Engineer: The target is the bacterial divalent-cation tolerance protein CutA: MTGINIVLTTCPSTEVAESIARKLVDEKLAACVNIISSVQSIYKWKGEVCAESECLLLIKTSVDRTEELKRMICEIHPYELPEVVVLNSTDGLKEYFEWVNNSVKREV

The starting nanobody, numbered sequentially, is: EVQLQASGGGFVQPGGSLRLSCAASGATSSLHTAGWFRQAPGKEREFVSAILLRNPDVHYYADSVKGRFTISRDNSKNTVYLQMNSLRAEDTATYYCAWGGPRGWGERHGYWGQGTQVTVSS

In silico complex, binder last:
């Protein structure tokens, strides 16, 4: 409907997050990436509850660029099994969505 | 099982250089990323640098070491290096190499070598 997705991924540090964000914008795979520099990830692993400090990236892109975006994240992300979660938008400011779409249009 | 051997630490004056190395051996089929971490006395272990094994042109640095440290890899020997230039007193720490596991760098996710001490003092 809107043609816009938000993609979430987490990184081990601000430095990794900034590098990934810059690459995605430079490749026209994302219009904008917000970096939330301090999140605590709590999960169970091998029978134990773990807590780690990470950064969260909120990546704004178009529906039609999302598969290529996921592939790029997997190619450059330092984790073998990175968190990559896609959220479909349902509504928003139309001019902002147009800007997102225009920012990630494929080169001919 | 993966085993890691870290070496190259020592004493150096401010402004000096050291080169750390970390050699991986054993079953390596799940290895994705290699990197360096450090821990100063009384502080949490912190990220220093990482390099992807699949895409070795992809590398990362903590802001505190950018421009001074360079991570690299010897594909033929499965060894990762950290060239440390322009060393400062705040770089004094035990340095650990790590090969990342499927979900990250935590002690439960990846493989860690024994630490090597780096001391920067006049």
């Amino acid at each position: 409907m809107t043609g816009i997705n938000i993609v979430l991924t987490t990184c081990p540090s601000t430095e990794v997050a900034e590098s990934i964000a810059r690459k995605l914008v430079d490749e026209k795979l994302a219009a904008c990436v917000n970096i939330i520099s301090s999140v605590q990830s709590i999960y169970k692993w091998k029978g134990e509850v773990c807590a780690e400090s990470e950064c969260l990236l909120l990546i704004k892109t178009s529906v039609d660029r999302t598969e290529e975006l996921k592939r790029m994240i997997c190619e450059i992300h330092p984790y073998e099994l990175p968190e990559v979660v896609v959220l479909n938008s349902t509504d928003g400011l139309k001019e902002y969505f147009e800007w997102v779409n225009n920012s990630v249009k494929r080169e001919v | 099982e993966v085993q890691l051997q870290a070496s190259g630490g020592g004493f150096v004056q401010p402004g000096g250089s050291l080169r750390l190395s970390c050699a991986a051996s054993g079953a390596t089929s799940s290895l994705h990323t290699a990197g360096w971490f450090r821990q100063a006395p009384g502080k949490e272990r912190e990220f220093v640098s990482a390099i992807l094994l699949r895409n070795p042109d992809v590398h990362y640095y903590a802001d505190s070491v950018k421009g001074r440290f360079t991570i690299s890899r010897d594909n033929s020997k499965n060894t990762v290096y950290l060239q440390m230039n322009s060393l400062r007193a705040e770089d004094t720490a035990t340095y650990y190499c790590a090969w990342g596991g499927p979900r990250g760098w935590g002690e439960r996710h990846g493989y860690w070598g024994q630490g090597t001490q780096v001391t920067v003092s006049s």

Analyst: Every structure and outcome here is a computed prediction, not a measurement.

Engineer: Is W105Y favourable or unfavourable for binding?

Analyst: Unfavourable, by prediction. Trp105 in the binder's CDR3 rests against target Pro12, and with tyrosine no reliable pose emerges. The larger ring may be needed to cover that surface.

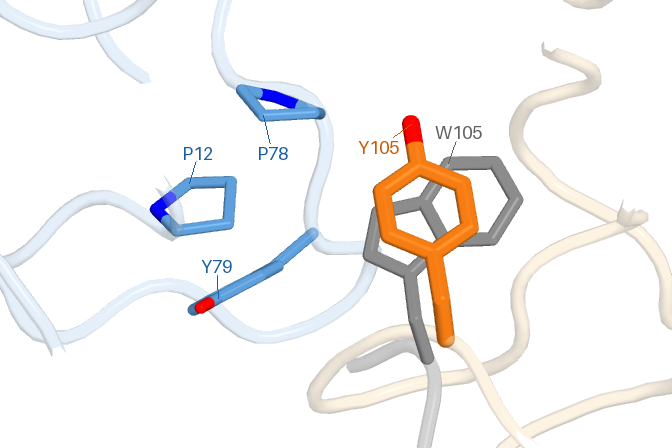
W105Y near target Pro12, Pro78 and Tyr79, with the old side chain gray, the new orange and target residues blue. The close-ups each come from a single predicted structure, whose polar contacts are dashed; a bond that most other predictions lack is treated as absent in the text.

Engineer: Does S30G/T33H gain or lose affinity?

Analyst: It loses predicted affinity heavily and cannot be placed with confidence. In CDR1, Ser30 only grazes target Glu80, while Thr33 sits against target Pro78 and hydrogen-bonds to its backbone. Histidine may crowd that spot, though either substitution could be responsible.

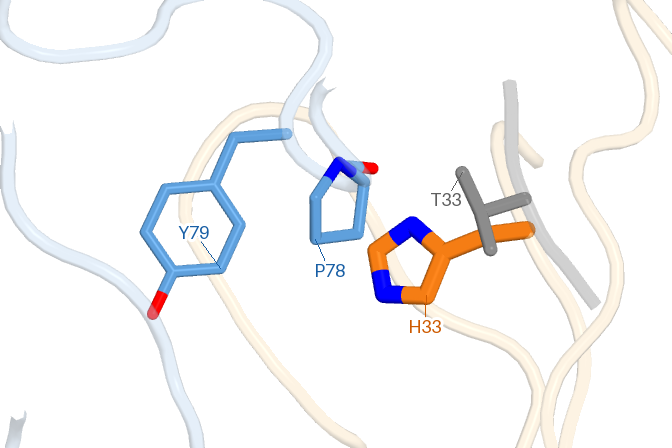
T33H beside target Pro78 and Tyr79.

Engineer: Would you expect V58I/R108N to loosen the hold?

Analyst: No, the modelled hold is about unchanged. CDR2 position 58 keeps touching target Ile76. In CDR3, Arg108's salt bridge to target Glu48 and backbone hydrogen bond to Trp45 give way to glancing contacts, suggesting they are dispensable.

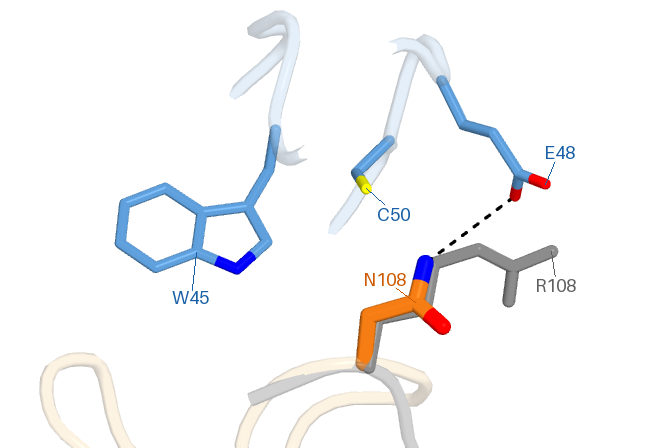
R108N near target Trp45, Glu48 and Cys50.

Engineer: Is V58I alone predicted to be the better binder?

Analyst: No, predicted comparable. Valine and isoleucine both make hydrophobic contact with target Ile76, and the extra carbon brings no evident benefit.

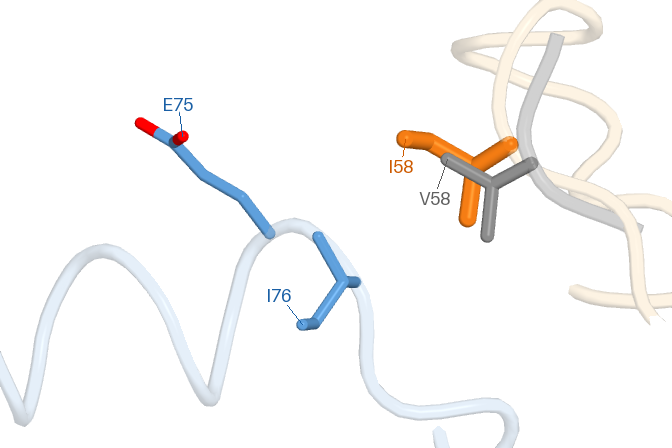
V58I beside target Glu75 and Ile76.

Engineer: Which direction does binding move with H32Y/G104P?

Analyst: Predicted binding stays flat. CDR1's His32 hydrogen-bonds to the target backbone at His77 and Tyr79, whereas tyrosine bonds to Glu80. In CDR3, Pro104 leans on target Tyr79, which glycine only brushes, but Pro102 loses its backbone bond to target Leu81. Gains and losses may cancel.

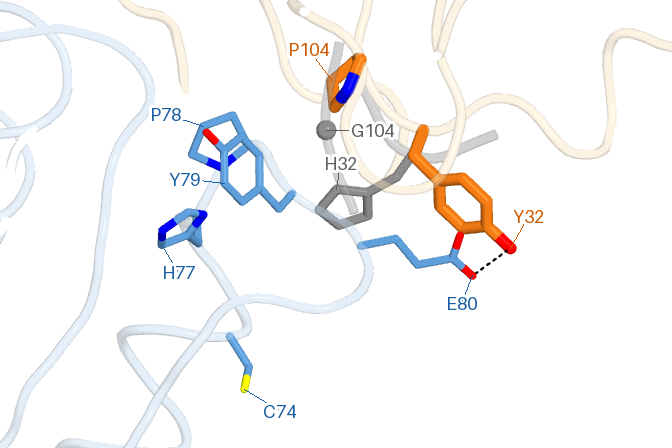
H32Y/G104P around target His77, Tyr79 and Glu80.

Engineer: Does S30D/P102G compromise binding?

Analyst: No, it is a predicted improvement and becomes the template. Binder position 30 still only grazes target Glu80. Gly102 keeps the backbone pairing with target Glu80 and Leu81 and adds a hydrogen bond to Glu80, while binder Arg103 shifts from target Tyr79 to Tyr43. Glycine's flexibility and free backbone NH may help, but its contribution is not isolated.

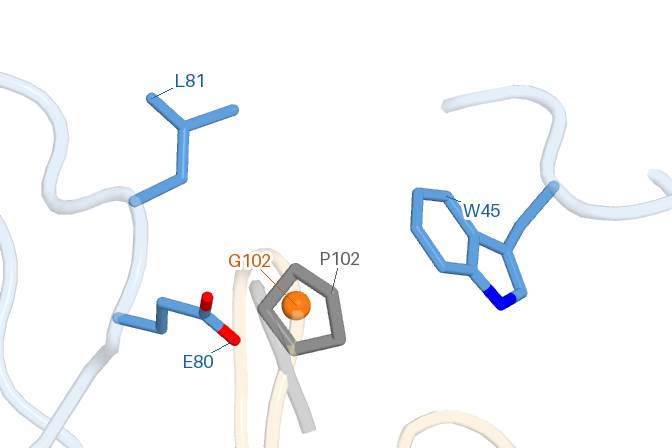
P102G near target Trp45, Glu80 and Leu81.

Engineer: Is R103S/G106S favourable or unfavourable on that template?

Analyst: The prediction is unfavourable. Binder Arg103 lies against target Tyr43 and Trp45 and pairs with Glu54; serine loses all of that. Gly102's added bond also disappears. CDR3's Ser106 gains a hydrogen bond to target Glu52, apparently too little compensation.

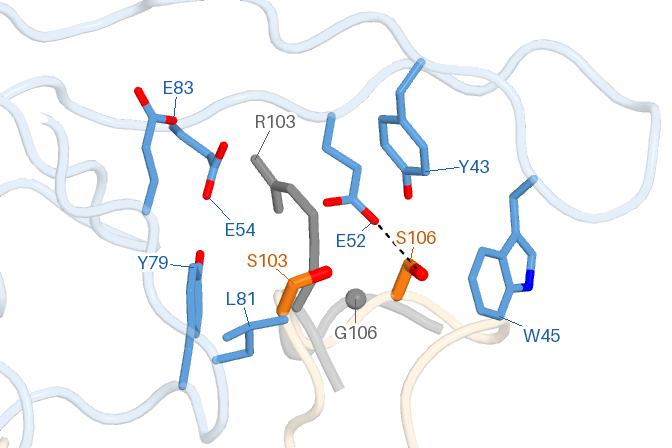
R103S/G106S among target Tyr43, Trp45, Glu52 and Glu54.

Engineer: Does L52Y/R103S gain or lose affinity?

Analyst: Computed affinity falls sharply, with no dependable pose. CDR2's Leu52 normally nestles against target Ile76 and Pro78. Tyrosine may be too bulky there, compounding the loss of the binder's arginine.

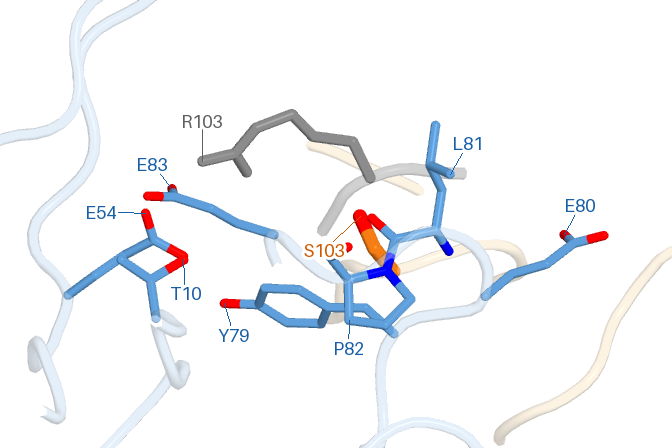
R103S overlaid on the template's pose, near target Glu54, Tyr79 and Leu81.

Engineer: Would you expect L52T/H109L to loosen the hold?

Analyst: Yes, the modelled hold loosens. Binder Thr52 scarcely reaches the target. CDR3's Leu109 still contacts target Tyr43 and Trp45 but cannot reproduce histidine's hydrogen bond to Tyr43. Binder His32 and Gly102 also lose bonds, and new ones from binder Arg54 to the target backbone seem insufficient.

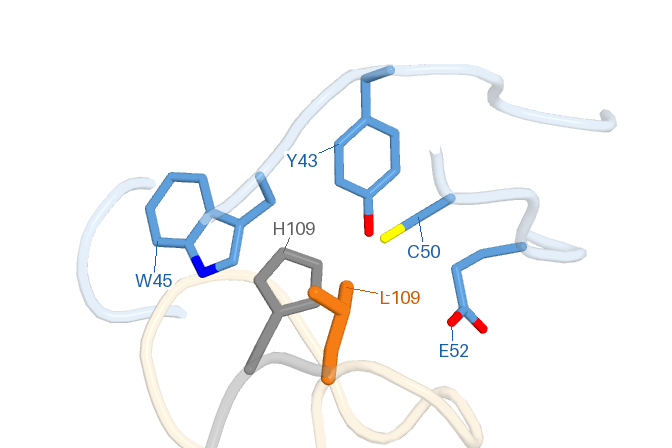
H109L near target Tyr43, Trp45, Cys50 and Glu52.

Engineer: Is the H32R/H109P mutant predicted to be better?

Analyst: No, predicted worse. Binder Arg32 bonds along the target backbone at Cys74, Glu75, His77 and Tyr79, but Pro109 abandons target Tyr43 and Trp45. The pose shifts, and binder Gly102 unpairs from target Leu81. Losing the aromatic contacts is one plausible cause.

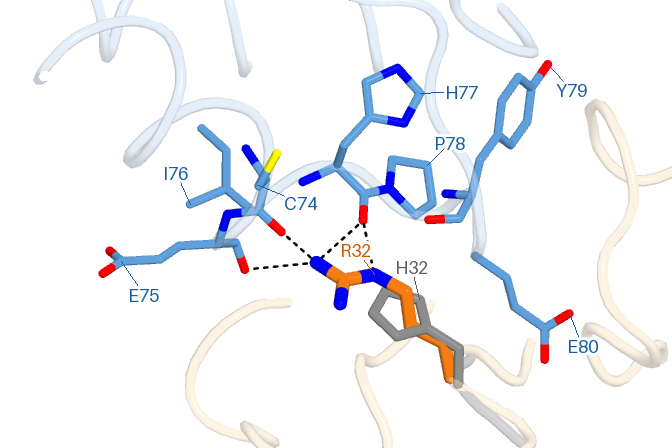
H32R along target Cys74 through Glu80.

Engineer: Which way does binding move with E107P?

Analyst: Nowhere much, by prediction. Neither residue at this CDR3 position makes lasting target contact, and the loop seems to tolerate proline here.

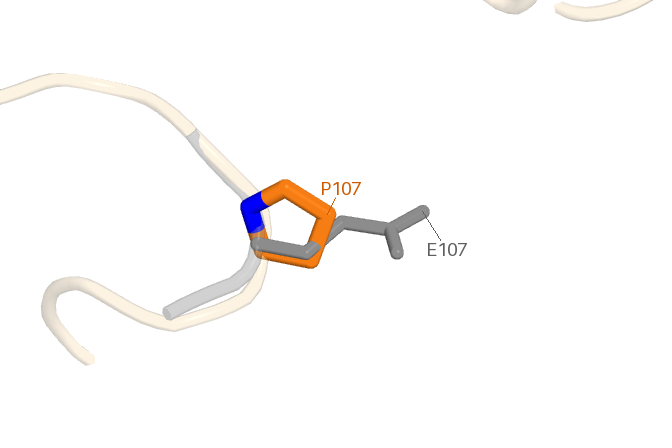
E107P, with no target residue close enough to draw.

Engineer: Does G101N/R108L compromise binding?

Analyst: No, it is expected to match the template. CDR3 position 101 skims target Glu80 either way. Leu108 keeps the backbone bond to target Trp45 but drops arginine's Cys50 contact and its salt bridge, which in this template involves target Glu52. That charge again looks unnecessary.

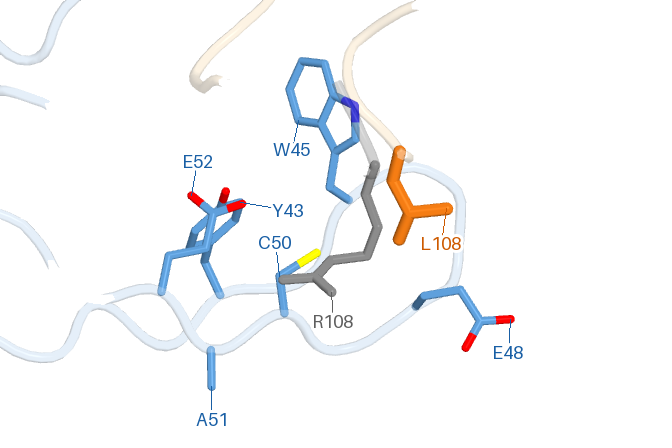
R108L near target Trp45, Cys50 and Glu52.

Engineer: Is G104Y favourable or unfavourable?

Analyst: Neither; the prediction is neutral. Tyrosine adds packing against target Tyr43 and Tyr79, but binder Arg103 loses target Tyr43 and Glu54, and Gly102 loses its added bond. The ring seems to trade one set of contacts for another.

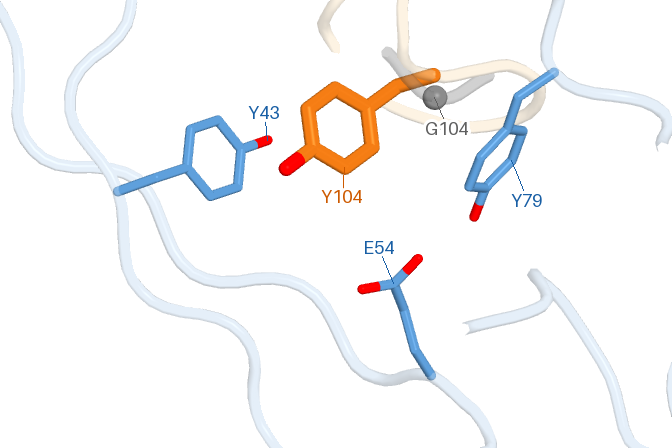
G104Y near target Tyr43, Glu54 and Tyr79.

Engineer: Does G102D/G106L gain or lose affinity?

Analyst: Neither; predicted affinity is conserved. Binder Asp102 exchanges the backbone pairing for contact with target Trp45 and a salt bridge to Lys46. Binder Leu106 finds no stable partner, and Arg103 loses its salt bridge. The new charge pair may offset the losses.

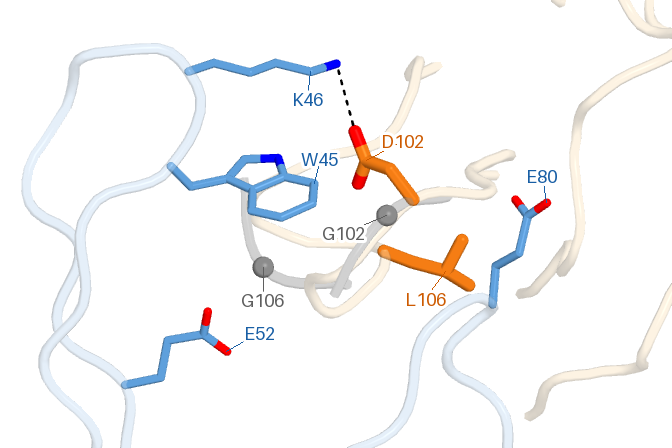
G102D/G106L near target Trp45, Lys46, Glu52 and Glu80.

Engineer: Would you expect R108N alone to loosen the hold?

Analyst: No, the modelled hold tightens, and this mutant becomes the template. Asparagine keeps the backbone bond to target Trp45 while giving up Cys50 and Glu52. Binder Arg103 gains contact with target Leu81, and a like-charge approach between framework Asp63 and target Glu18 disappears. The benefit may be indirect and depend on context, since V58I/R108N is neutral in the starting design.

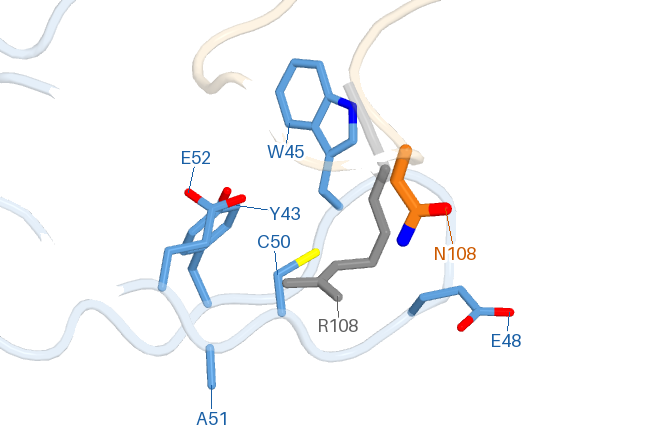
R108N near target Trp45, Cys50 and Glu52.

Engineer: Is R103M predicted to be the better binder?

Analyst: No, predicted worse. Methionine retains contact with target Trp45 and Leu81 but loses the packing and hydrogen bond with Tyr43, and binder Asp63 nears target Glu18 again. Arginine's polar tip appears to matter along with its length.

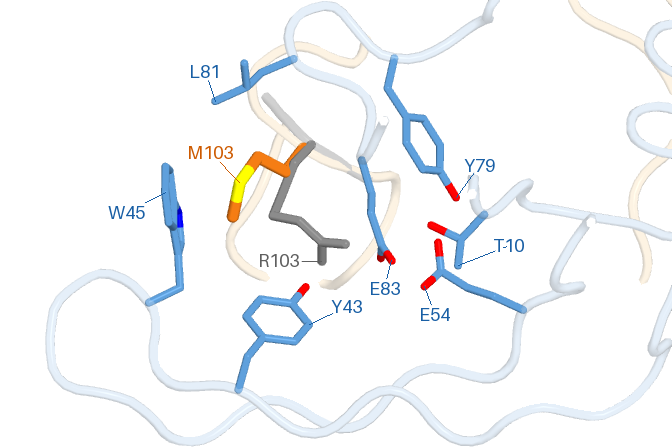
R103M among target Tyr43, Trp45 and Leu81.

Engineer: Which direction does binding move with V58I/G100F?

Analyst: Strongly upward in the prediction, making this the template. Binder Ile58 still touches target Ile76, and CDR3 position 100 has no persistent target contact before or after. Framework Phe47 gains contact with target Val16, although binder Asp63 again approaches target Glu18. These contacts hardly explain so large a gain. V58I alone is neutral in the starting design, so Phe100 may be shaping the loop, but no mutant isolates it.

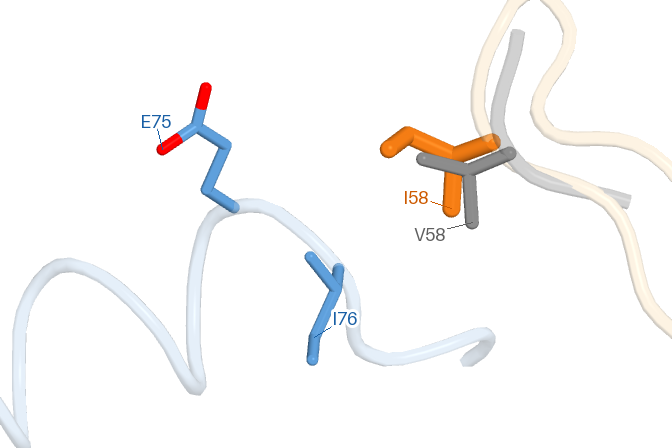
V58I beside target Glu75 and Ile76.

Engineer: Does N55Y/G104V compromise binding?

Analyst: Yes, predicted binding suffers badly. CDR2 position 55 has no regular target partner either way. Binder Val104 presses against target Tyr43 and Tyr79, but Arg103 loses its packing and His109 its hydrogen bond with target Trp45, and Asn108 leaves target Cys50. Branched valine may distort the loop. Size alone is a poor explanation, since proline and tyrosine appear at 104 in neutral mutants, and N55Y may contribute.

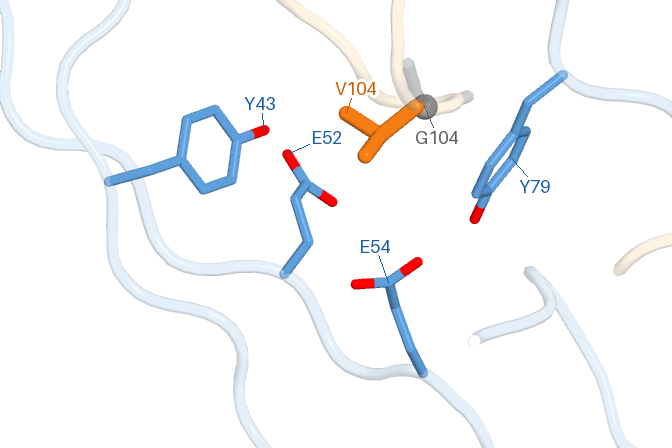
G104V near target Tyr43, Glu52, Glu54 and Tyr79.

Engineer: Which design is best overall?

Analyst: The one carrying S30D/V58I/G100F/P102G/R108N, predicted to bind far better than the start: EVQLQASGGGFVQPGGSLRLSCAASGATSDLHTAGWFRQAPGKEREFVSAILLRNPDIHYYADSVKGRFTISRDNSKNTVYLQMNSLRAEDTATYYCAWFGGRGWGENHGYWGQGTQVTVSS

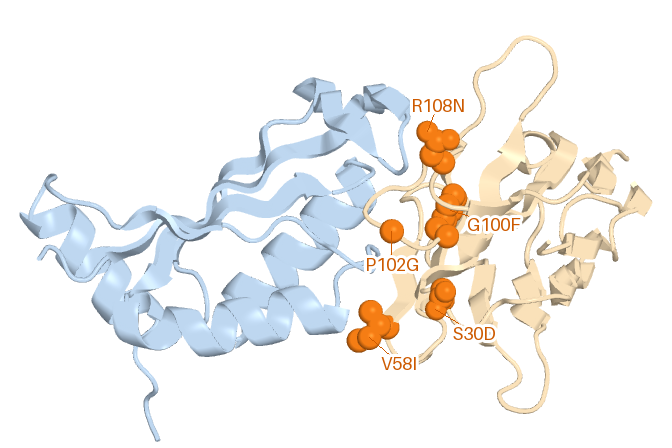
The final complex, with the target pale blue, the binder pale orange and substituted side chains as orange spheres.

Engineer: What does this target want from a binder?

Analyst: The predictions favour combining hydrophobic packing with hydrogen bonds to the target backbone from Ile76 to Leu81. Binder His32, compact Thr33 and framework Tyr60 do both, aliphatic residues at 52 and 58 cover target Ile76, and Gly102 pairs backbone to backbone with target Glu80 and Leu81.

In CDR3, they favour a long, positive Arg103 that reaches target Glu52 and Glu54, a hydrogen-bonding ring at 109 against target Tyr43 and Trp45, and tryptophan at 105 over target Pro12. Neutral asparagine suits binder position 108, and Phe100 is worth keeping with Ile58, though its role is uncertain.

They argue against shrinking binder Trp105 or removing Arg103's polar tip. On the weaker evidence of paired substitutions, they also discourage histidine at 33, tyrosine or threonine at 52, leucine or proline at 109, and N55Y/G104V.